Designing a minibinder against a sigma-70 region 4 domain protein

The target was an RNA polymerase sigma-70 region 4 domain-containing protein from Ligilactobacillus agilis, possibly just one domain of it. The site was mostly helical, with acidic and basic patches flanking aromatic and aliphatic side chains.

Target sequence: MSKFEENKRFLLGYRKIMDKIERLEEKLKVLTDRYELKAQAYSDEPKGGRPATLEDMVIQKEKLESRIAAYYSKSRAIRDKFEKAAEKMDNQTEARILDYYFFEGMTLEQIADELGYTVRHVSRLYHHGLSVIDL

Starting binder: MEEDEERFESRRRSKREDRELFQELIALRIKVRELEREVKAGKPPDKEEVLDLYDKMLRFYRKMRRSSGDEDLRYMAHQIFRKIVRLMSRR

Backbone model:
């Protein structure tokens, strides 16, 4: 596999992790909303300890939060490796284009508008940058 | 012995504070994502809501500076803050 393809696959791993985090955060929101409804209804009732379903929901929330934290740590590891490699690149414009594309989720057209370049010029810098970055 | 107990209590307090900060960041990130979805659907972002999120992030940064400096918390906060700034610059 070429250096271009290896580097692209590695950096796309960041997107896959962020997509996973997003799905887990949606699950956490649903669970948190259900927990708050049940906890509020229970607190309006006489005492008697929390029911097992509320305890199970707390456990589930903590598991989701732990998974989210673990995925954030993995995403940070990719970002850190990129930052170190990008610092060493001869062409810092190429590094900036890779940052915009893989971490900000910008299209090459949006990057061209942002930097004041043509899309063709940005595409050339994108391809060369991926071919030379040392990840 | 009393110093050891204070260190244990300080570390437990710090871990609880970090967890609470992490939960707050997740809530902020979900809110930012909701605004990003509206913008993607063609709706301009509510300027007052974006400014409210910006203010909340500045207050969050002050809380984080006073607590232990967890690298993952700082990373997460920075990611959310960049998104808020991008939302502020849209028309």
């Amino acid at each position: 596999m070429s250096k271009f393809e290896e580097n692209k696959r590695f950096l796309l791993g960041y997107r896959k992790i962020m997509d996973k985090i997003e799905r887990l955060e949606e699950k956490l929101k649903v669970l948190t909303d259900r927990y708050e409804l049940k906890a509020q209804a229970y607190s309006d009732e006489p005492k008697g300890g929390r029911p097992a379903t509320l305890e199970d929901m707390v456990i589930q929330k903590e598991k989701l939060e732990s998974r989210i934290a673990a995925y954030y740590s993995k995403s940070r590891a990719i970002r850190d490796k990129f930052e170190k490699a990008a610092e060493k690149m001869d062409n810092q414009t190429e590094a900036r284009i890779l940052d915009y594309y893989f971490f900000e989720g910008m299209t090459l057209e949006q990057i061209a508008d942002e930097l004041g370049y043509t899309v063709r010029h940005v595409s050339r810098l994108y391809h060369h940058g991926l071919s030379v970055i040392d990840l | 012995m009393e110093e050891d107990e204070e260190r244990f209590e300080s570390r437990r307090r710090s871990k609880r504070e970090d967890r609470e900060l992490f939960q707050e960041l997740i809530a902020l990130r979900i809110k930012v994502r909701e605004l990003e979805r509206e913008v993607k659907a063609g709706k301009p972002p509510d300027k007052e809501e974006v400014l409210d999120l910006y203010d909340k992030m500045l207050r969050f940064y002050r809380k984080m500076r006073r607590s232990s400096g967890d690298e993952d918390l700082r990373y997460m906060a920075h990611q959310i803050f960049r998104k808020i700034v991008r939302l502020m610059s849209r028309r």

The 91-residue binder met the site with its first and third helices. Every structure here was modelled, and each effect was judged by comparing predicted interfaces, without any measurement. Each step was built on the best design so far and compared with it.

1. The binder received tyrosine in place of Gln23, which had hydrogen-bonded to target Glu65, and valine in place of Ile30, which had rested against target Glu25 and Lys29. The pair was predicted to be strongly deleterious and was dropped. The variant could not be placed reliably on the target, so the cause was uncertain. A rigid ring may have suited Glu65 less well than a flexible polar side chain.

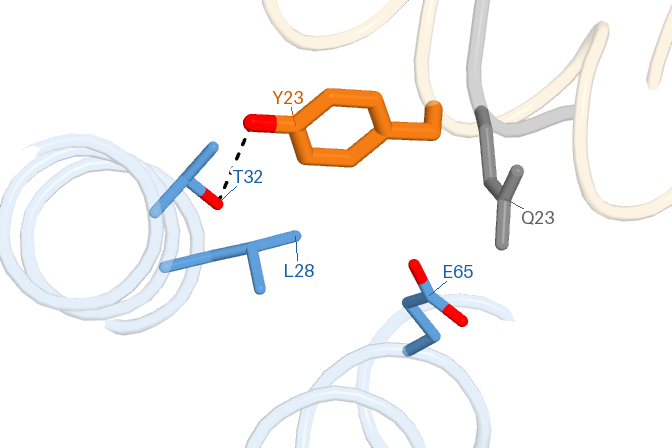
Tyrosine in place of binder Gln23 near target Leu28, Thr32 and Glu65, with the old side chain gray, the new one orange and target residues blue. Throughout, dashed lines are the polar contacts of just the one model drawn; the text goes by what most predictions agree on, which may be fewer bonds.

2. Valine went in place of binder Phe22, which had packed against target Ile68 and Ala69, and lysine in place of Arg37, which had formed a salt bridge with target Glu26. The result was a predicted loss. Lys37 kept the salt bridge, but Val22 only grazed Ala69. The likelier culprit was therefore valine, probably too short to cover that nonpolar patch.

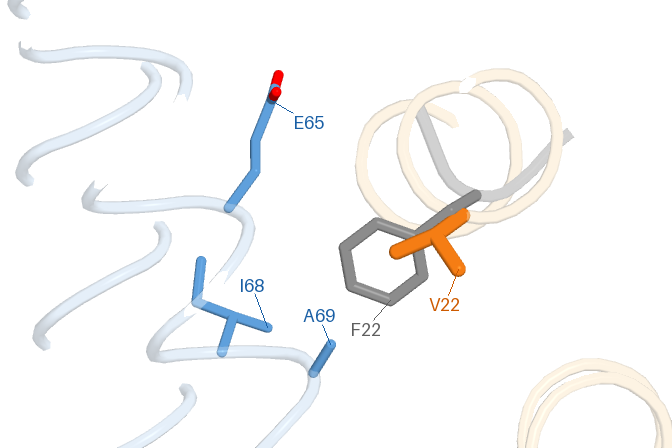
Valine in place of binder Phe22, with target Glu65, Ile68 and Ala69.

3. This step put phenylalanine in place of binder Tyr75, which had lain against target Tyr72, Ser75, Arg76 and Arg79 and hydrogen-bonded to the serine. It was predicted to improve binding and was kept. The new ring still touched the serine and both arginines but traded target Tyr72 for Tyr14. The hydrogen bond was evidently dispensable, and losing the hydroxyl may have let the ring settle more comfortably.

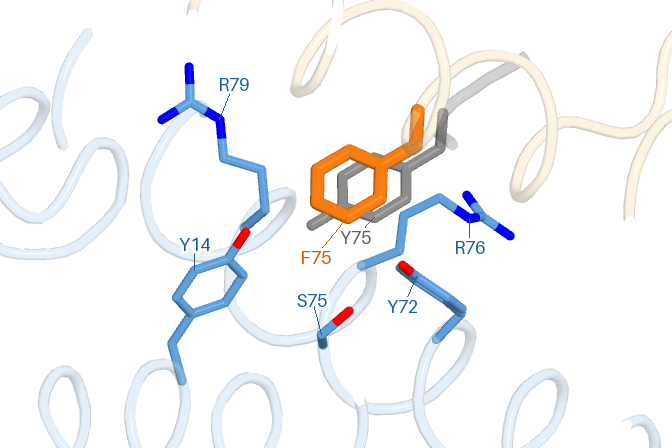
Phenylalanine in place of binder Tyr75, among target Tyr14, Tyr72, Ser75, Arg76 and Arg79.

4. The binder took valine in place of Ile26, proline in place of Glu71, glycine in place of Asp72 and arginine in place of Phe75. Ile26 had touched target Glu25, Leu28 and Ile68, while Glu71 had brushed target Arg76, Asp72 had paired with it, and Phe75 had packed beside it. A large predicted loss followed, with no trustworthy binding mode. No single substitution could be blamed, though an arginine next to target Arg76 and Arg79 risked repulsion, and valine and glycine both removed packing surface.

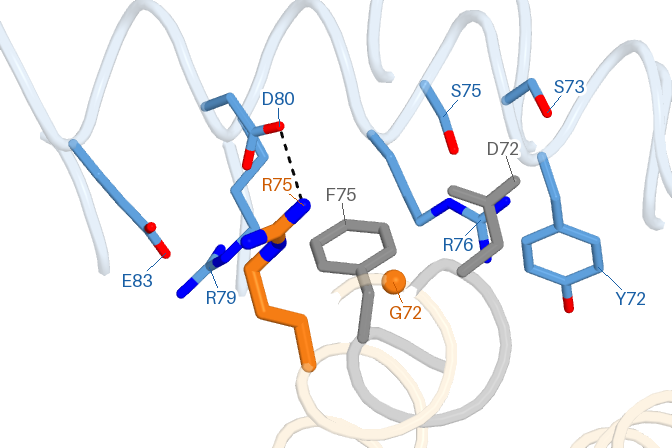
Arginine in place of binder Phe75 and glycine in place of Asp72, near target Tyr72, Ser73, Ser75, Arg76 and Arg79.

5. Valine in place of binder Ile30 was combined with glutamine in place of Asp72. The isoleucine had contacted target Glu25 and Lys29, and the aspartate had touched target Ser73 and formed a salt bridge with Arg76. Together they were predicted to impair binding. Val30 retained only Lys29, while Gln72 lay against target Tyr72 and Ser73 and hydrogen-bonded to the backbone of Ala69. The amide may have given up the charge pairing without offering enough nonpolar surface in return.

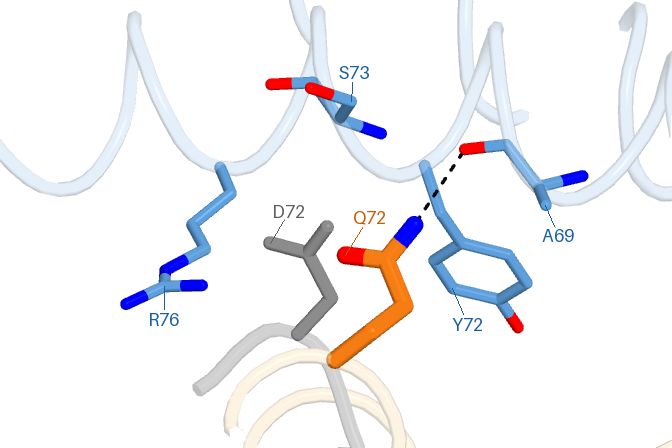
Glutamine in place of binder Asp72, with target Ala69, Tyr72, Ser73 and Arg76.

6. Next came asparagine in place of binder Met1, valine in place of both Ile30 and Arg33, and asparagine in place of Asp72. Met1 had made no lasting contact, Ile30 had touched target Glu25 and Lys29, Arg33 had paired with target Glu25 and Glu26, and Asp72 with target Arg76. The set was predicted to be deleterious. Val30 kept its contacts, Val33 touched only target Glu22, and Asn72 hydrogen-bonded to target Ser73 and Arg76. Binder Arg37 gained a salt bridge to Glu22 and Arg86 a hydrogen bond to the backbone of target Glu104, but these apparently did not compensate. An amide at position 72 was again a suspect.

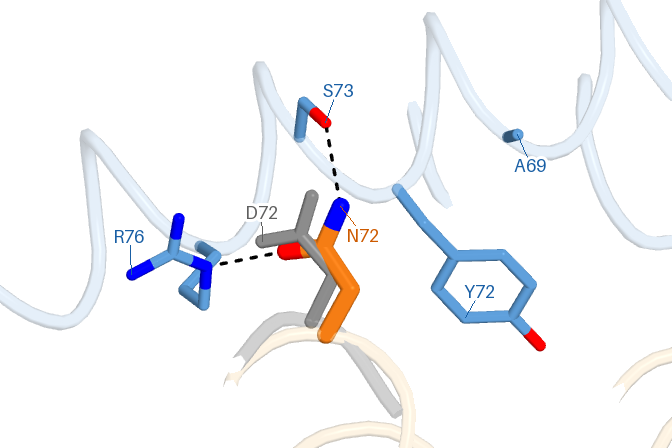
Asparagine in place of binder Asp72, with target Ala69, Tyr72, Ser73 and Arg76.

7. The binder received histidine in place of Phe22, leucine in place of Ile26, aspartate in place of Glu71 and glutamate in place of Lys83. Phe22 and Ile26 had covered the surface around target Leu28, Ile68 and Ala69, whereas Glu71 and Lys83 had only skimmed target Arg76 and Glu104, respectively. Binding was predicted to be severely impaired, and no dependable arrangement of the complex emerged. Disturbing both hydrophobic residues was a plausible cause, although the substitutions could not be separated.

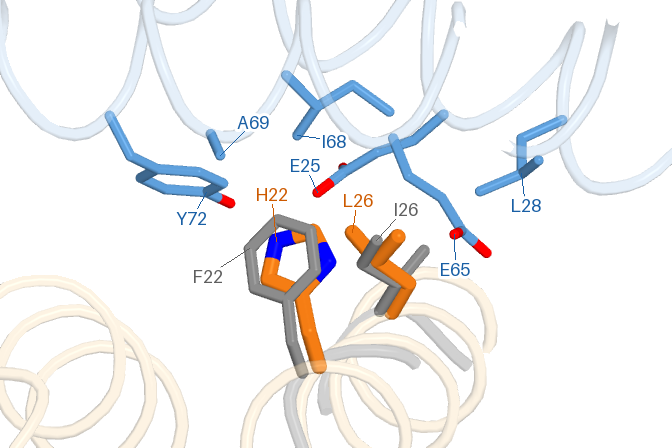
Histidine in place of binder Phe22 and leucine in place of Ile26, overlaid on the earlier design's pose near target Leu28, Glu65, Ile68 and Ala69.

8. Tyrosine went in place of binder Asp4, which had no stable target contact, and leucine in place of Asp72, the neighbor of target Ser73 and salt-bridge partner of Arg76. This gave a predicted gain, and both were carried forward. Tyr4 stayed off the interface, while Leu72 packed against target Ala69 and Tyr72. Leucine was not tested alone, but its contacts suggested that nonpolar packing here could outweigh the salt bridge.

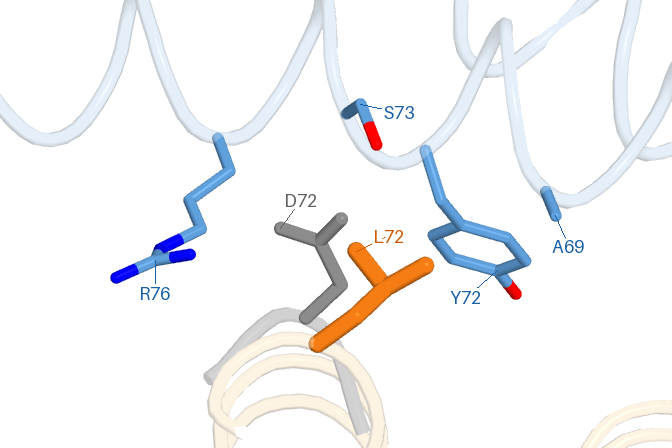
Leucine in place of binder Asp72, with target Ala69, Tyr72, Ser73 and Arg76.

9. The only substitution was glutamate in place of binder Arg82, which had formed salt bridges with target Asp99 and Glu104 while sitting near the like charge of target Arg79. The reversal was predicted to be deleterious. Both bridges vanished, and Glu82 lay close to Glu104. The acidic pair probably mattered more to this position than the nearby arginine did.

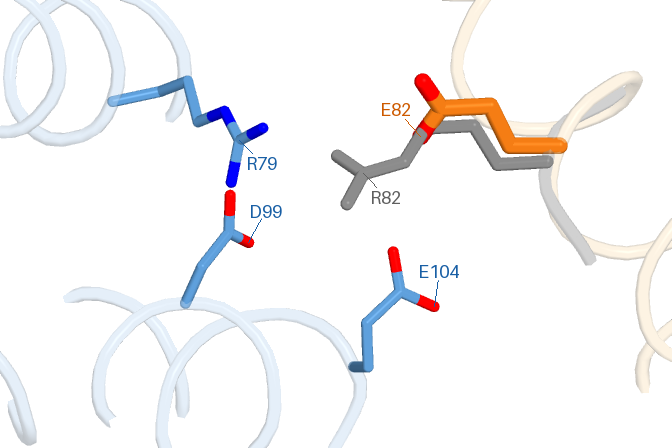
Glutamate in place of binder Arg82, with target Arg79, Asp99 and Glu104.

10. Arginine was tried in place of binder Glu34, which had made no regular contact with the target. It was predicted to be neutral and was not kept. Arg34 found no partner either, which probably explained why reversing this charge mattered so little.

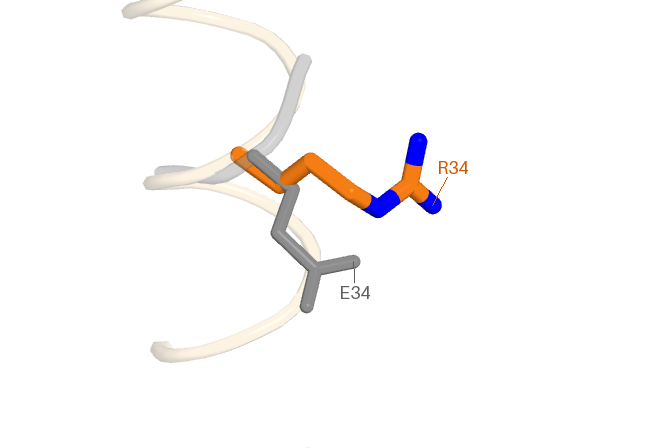
Arginine in place of binder Glu34, with no target residue close enough to be drawn.

11. Phenylalanine in place of binder Arg33 came with valine in place of Arg82. The former arginine had paired with target Glu25 and Glu26, the latter with target Asp99 and Glu104. The predicted loss was large. Phe33 rested on target Glu22 and Glu26, and Val82 scarcely reached Glu104. Removing salt bridges from both helices at once may have been too costly, and step 9 had already pointed to the value of Arg82.

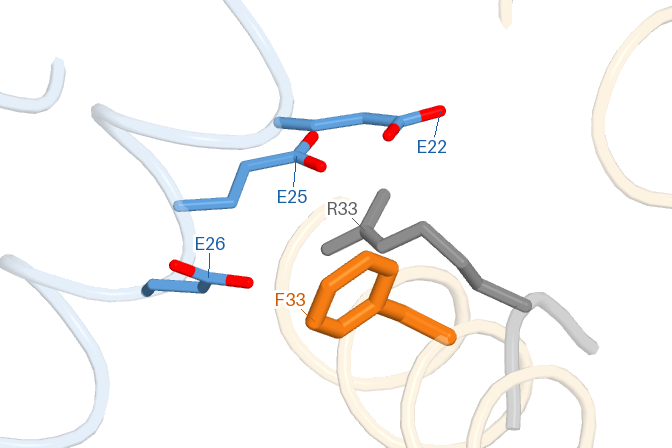
Phenylalanine in place of binder Arg33, with target Glu22, Glu25 and Glu26.

12. This step put histidine in place of binder Arg29, which had formed salt bridges with target Glu22 and Glu25 and a hydrogen bond with target Tyr72. The substitution was predicted to be beneficial and joined the best design so far. His29 hydrogen-bonded to both Glu25 and Tyr72 and packed against the glutamate. A compact ring may have linked them with less loss of flexibility than a long arginine.

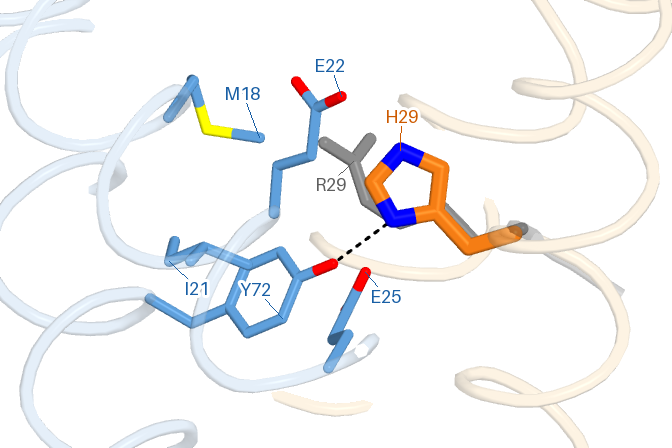
Histidine in place of binder Arg29, with target Met18, Ile21, Glu22, Glu25 and Tyr72.

13. The binder took leucine in place of Arg19, arginine in place of Gln23, valine in place of Arg33 and methionine in place of Gln79. Arg19 had paired with target Glu62 and Glu65, Gln23 had hydrogen-bonded to Glu65, Arg33 had paired with target Glu22, Glu25 and Glu26, and Gln79 had just reached target Tyr14. The combination was predicted to improve binding and was kept whole. Arg23 took over the salt bridge to Glu65, which Leu19 hardly touched, and Val33 rested on Glu22. Met79 packed against target Met18 and Tyr72, while binder Glu71 and Leu72 settled against target Arg76. Added nonpolar packing may have offset the lost charge pairs, but no substitution could be credited individually.

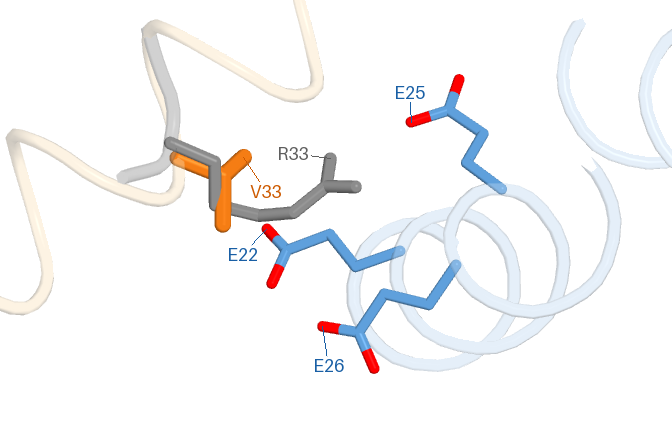
Valine in place of binder Arg33, with target Glu22, Glu25 and Glu26.

14. Lysine went in place of binder Ser89, which had lacked a consistent target contact. Predicted binding was essentially unchanged, so serine stayed. Lys89 did form a salt bridge with target Glu114, but a pair at the edge of the interface may have been too exposed to water to add much.

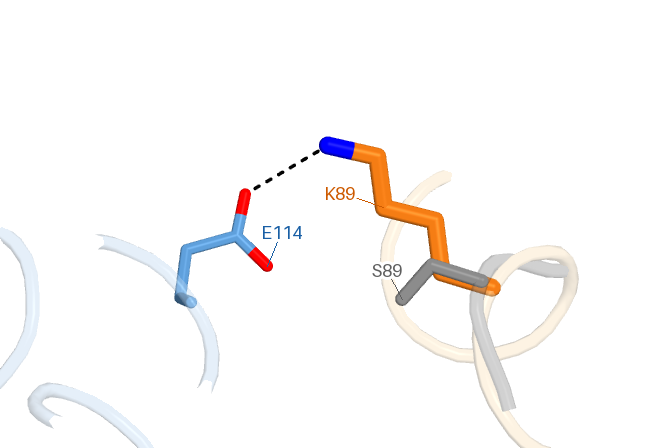
Lysine in place of binder Ser89, with target Glu114.

15. Proline was tried in place of binder Glu71, which now leaned on target Arg76. The effect was predicted to be neutral, and it was not adopted. Pro71 made the same contact, and probably fitted because helices often tolerate proline near their start. It was thus unlikely to have caused the loss in step 4 by itself.

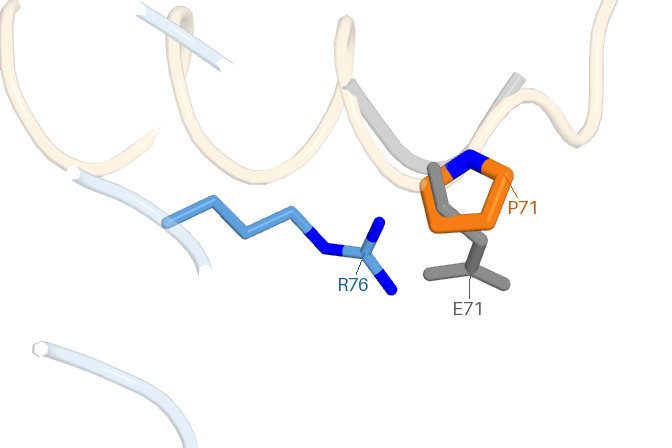
Proline in place of binder Glu71, with target Arg76.

16. Valine in place of binder Ile30, which had touched target Glu25 and Lys29, was paired with methionine in place of Leu58, away from the interface in the second helix. There was no appreciable predicted gain or loss, and neither was kept. Val30 preserved both contacts and Met58 made none, though binder Arg86 lost a salt bridge to target Glu114. This tolerance suggested that the losses in steps 1, 5 and 6 came mainly from the substitutions accompanying Val30.

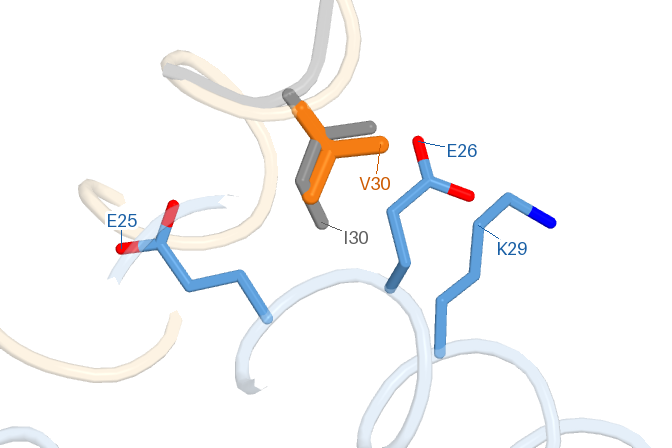
Valine in place of binder Ile30, with target Glu25, Glu26 and Lys29.

The best design overall came from step 13. It carried Tyr4, Leu19, Arg23, His29, Val33, Leu72, Phe75 and Met79, had a confidently modelled interface, and was predicted to bind far better than the starting design.

Final binder: MEEYEERFESRRRSKREDLELFRELIALHIKVVELEREVKAGKPPDKEEVLDLYDKMLRFYRKMRRSSGDELLRFMAHMIFRKIVRLMSRR

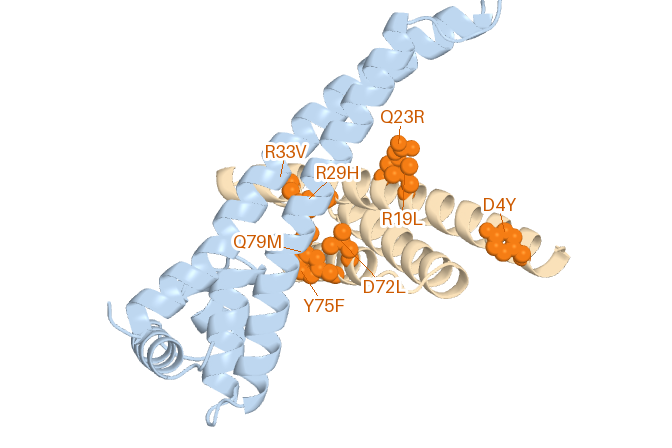
The final complex, with the target pale blue, the binder pale orange and side chains that differ from the start shown as orange spheres.

The predictions favored a hydrophobic center with selected polar contacts around it. On the binder's first helix, that meant Phe22 and Ile26 over target Leu28, Ile68 and Ala69. On the third, it meant Leu72, Met76 and Met79 around target Tyr72, with Phe75 reaching target Tyr14 and Arg76. The cleanest evidence, from single substitutions, favored phenylalanine over tyrosine at binder position 75, histidine over arginine at 29, and arginine over glutamate at 82, facing target Asp99 and Glu104. Binder Arg23, Arg37 and Arg86 supplied further salt bridges, while positions 30, 34, 71 and 89 appeared more forgiving.

The predictions argued against an acid at binder position 82. Less certainly, because these came in combinations, they disfavored a small or polar residue at 22, tyrosine at 23, an amide at 72, arginine at 75 and valine at 82. Salt bridges alone were a poor guide, since several were given up in designs predicted to bind better, and a new one at the rim made little difference.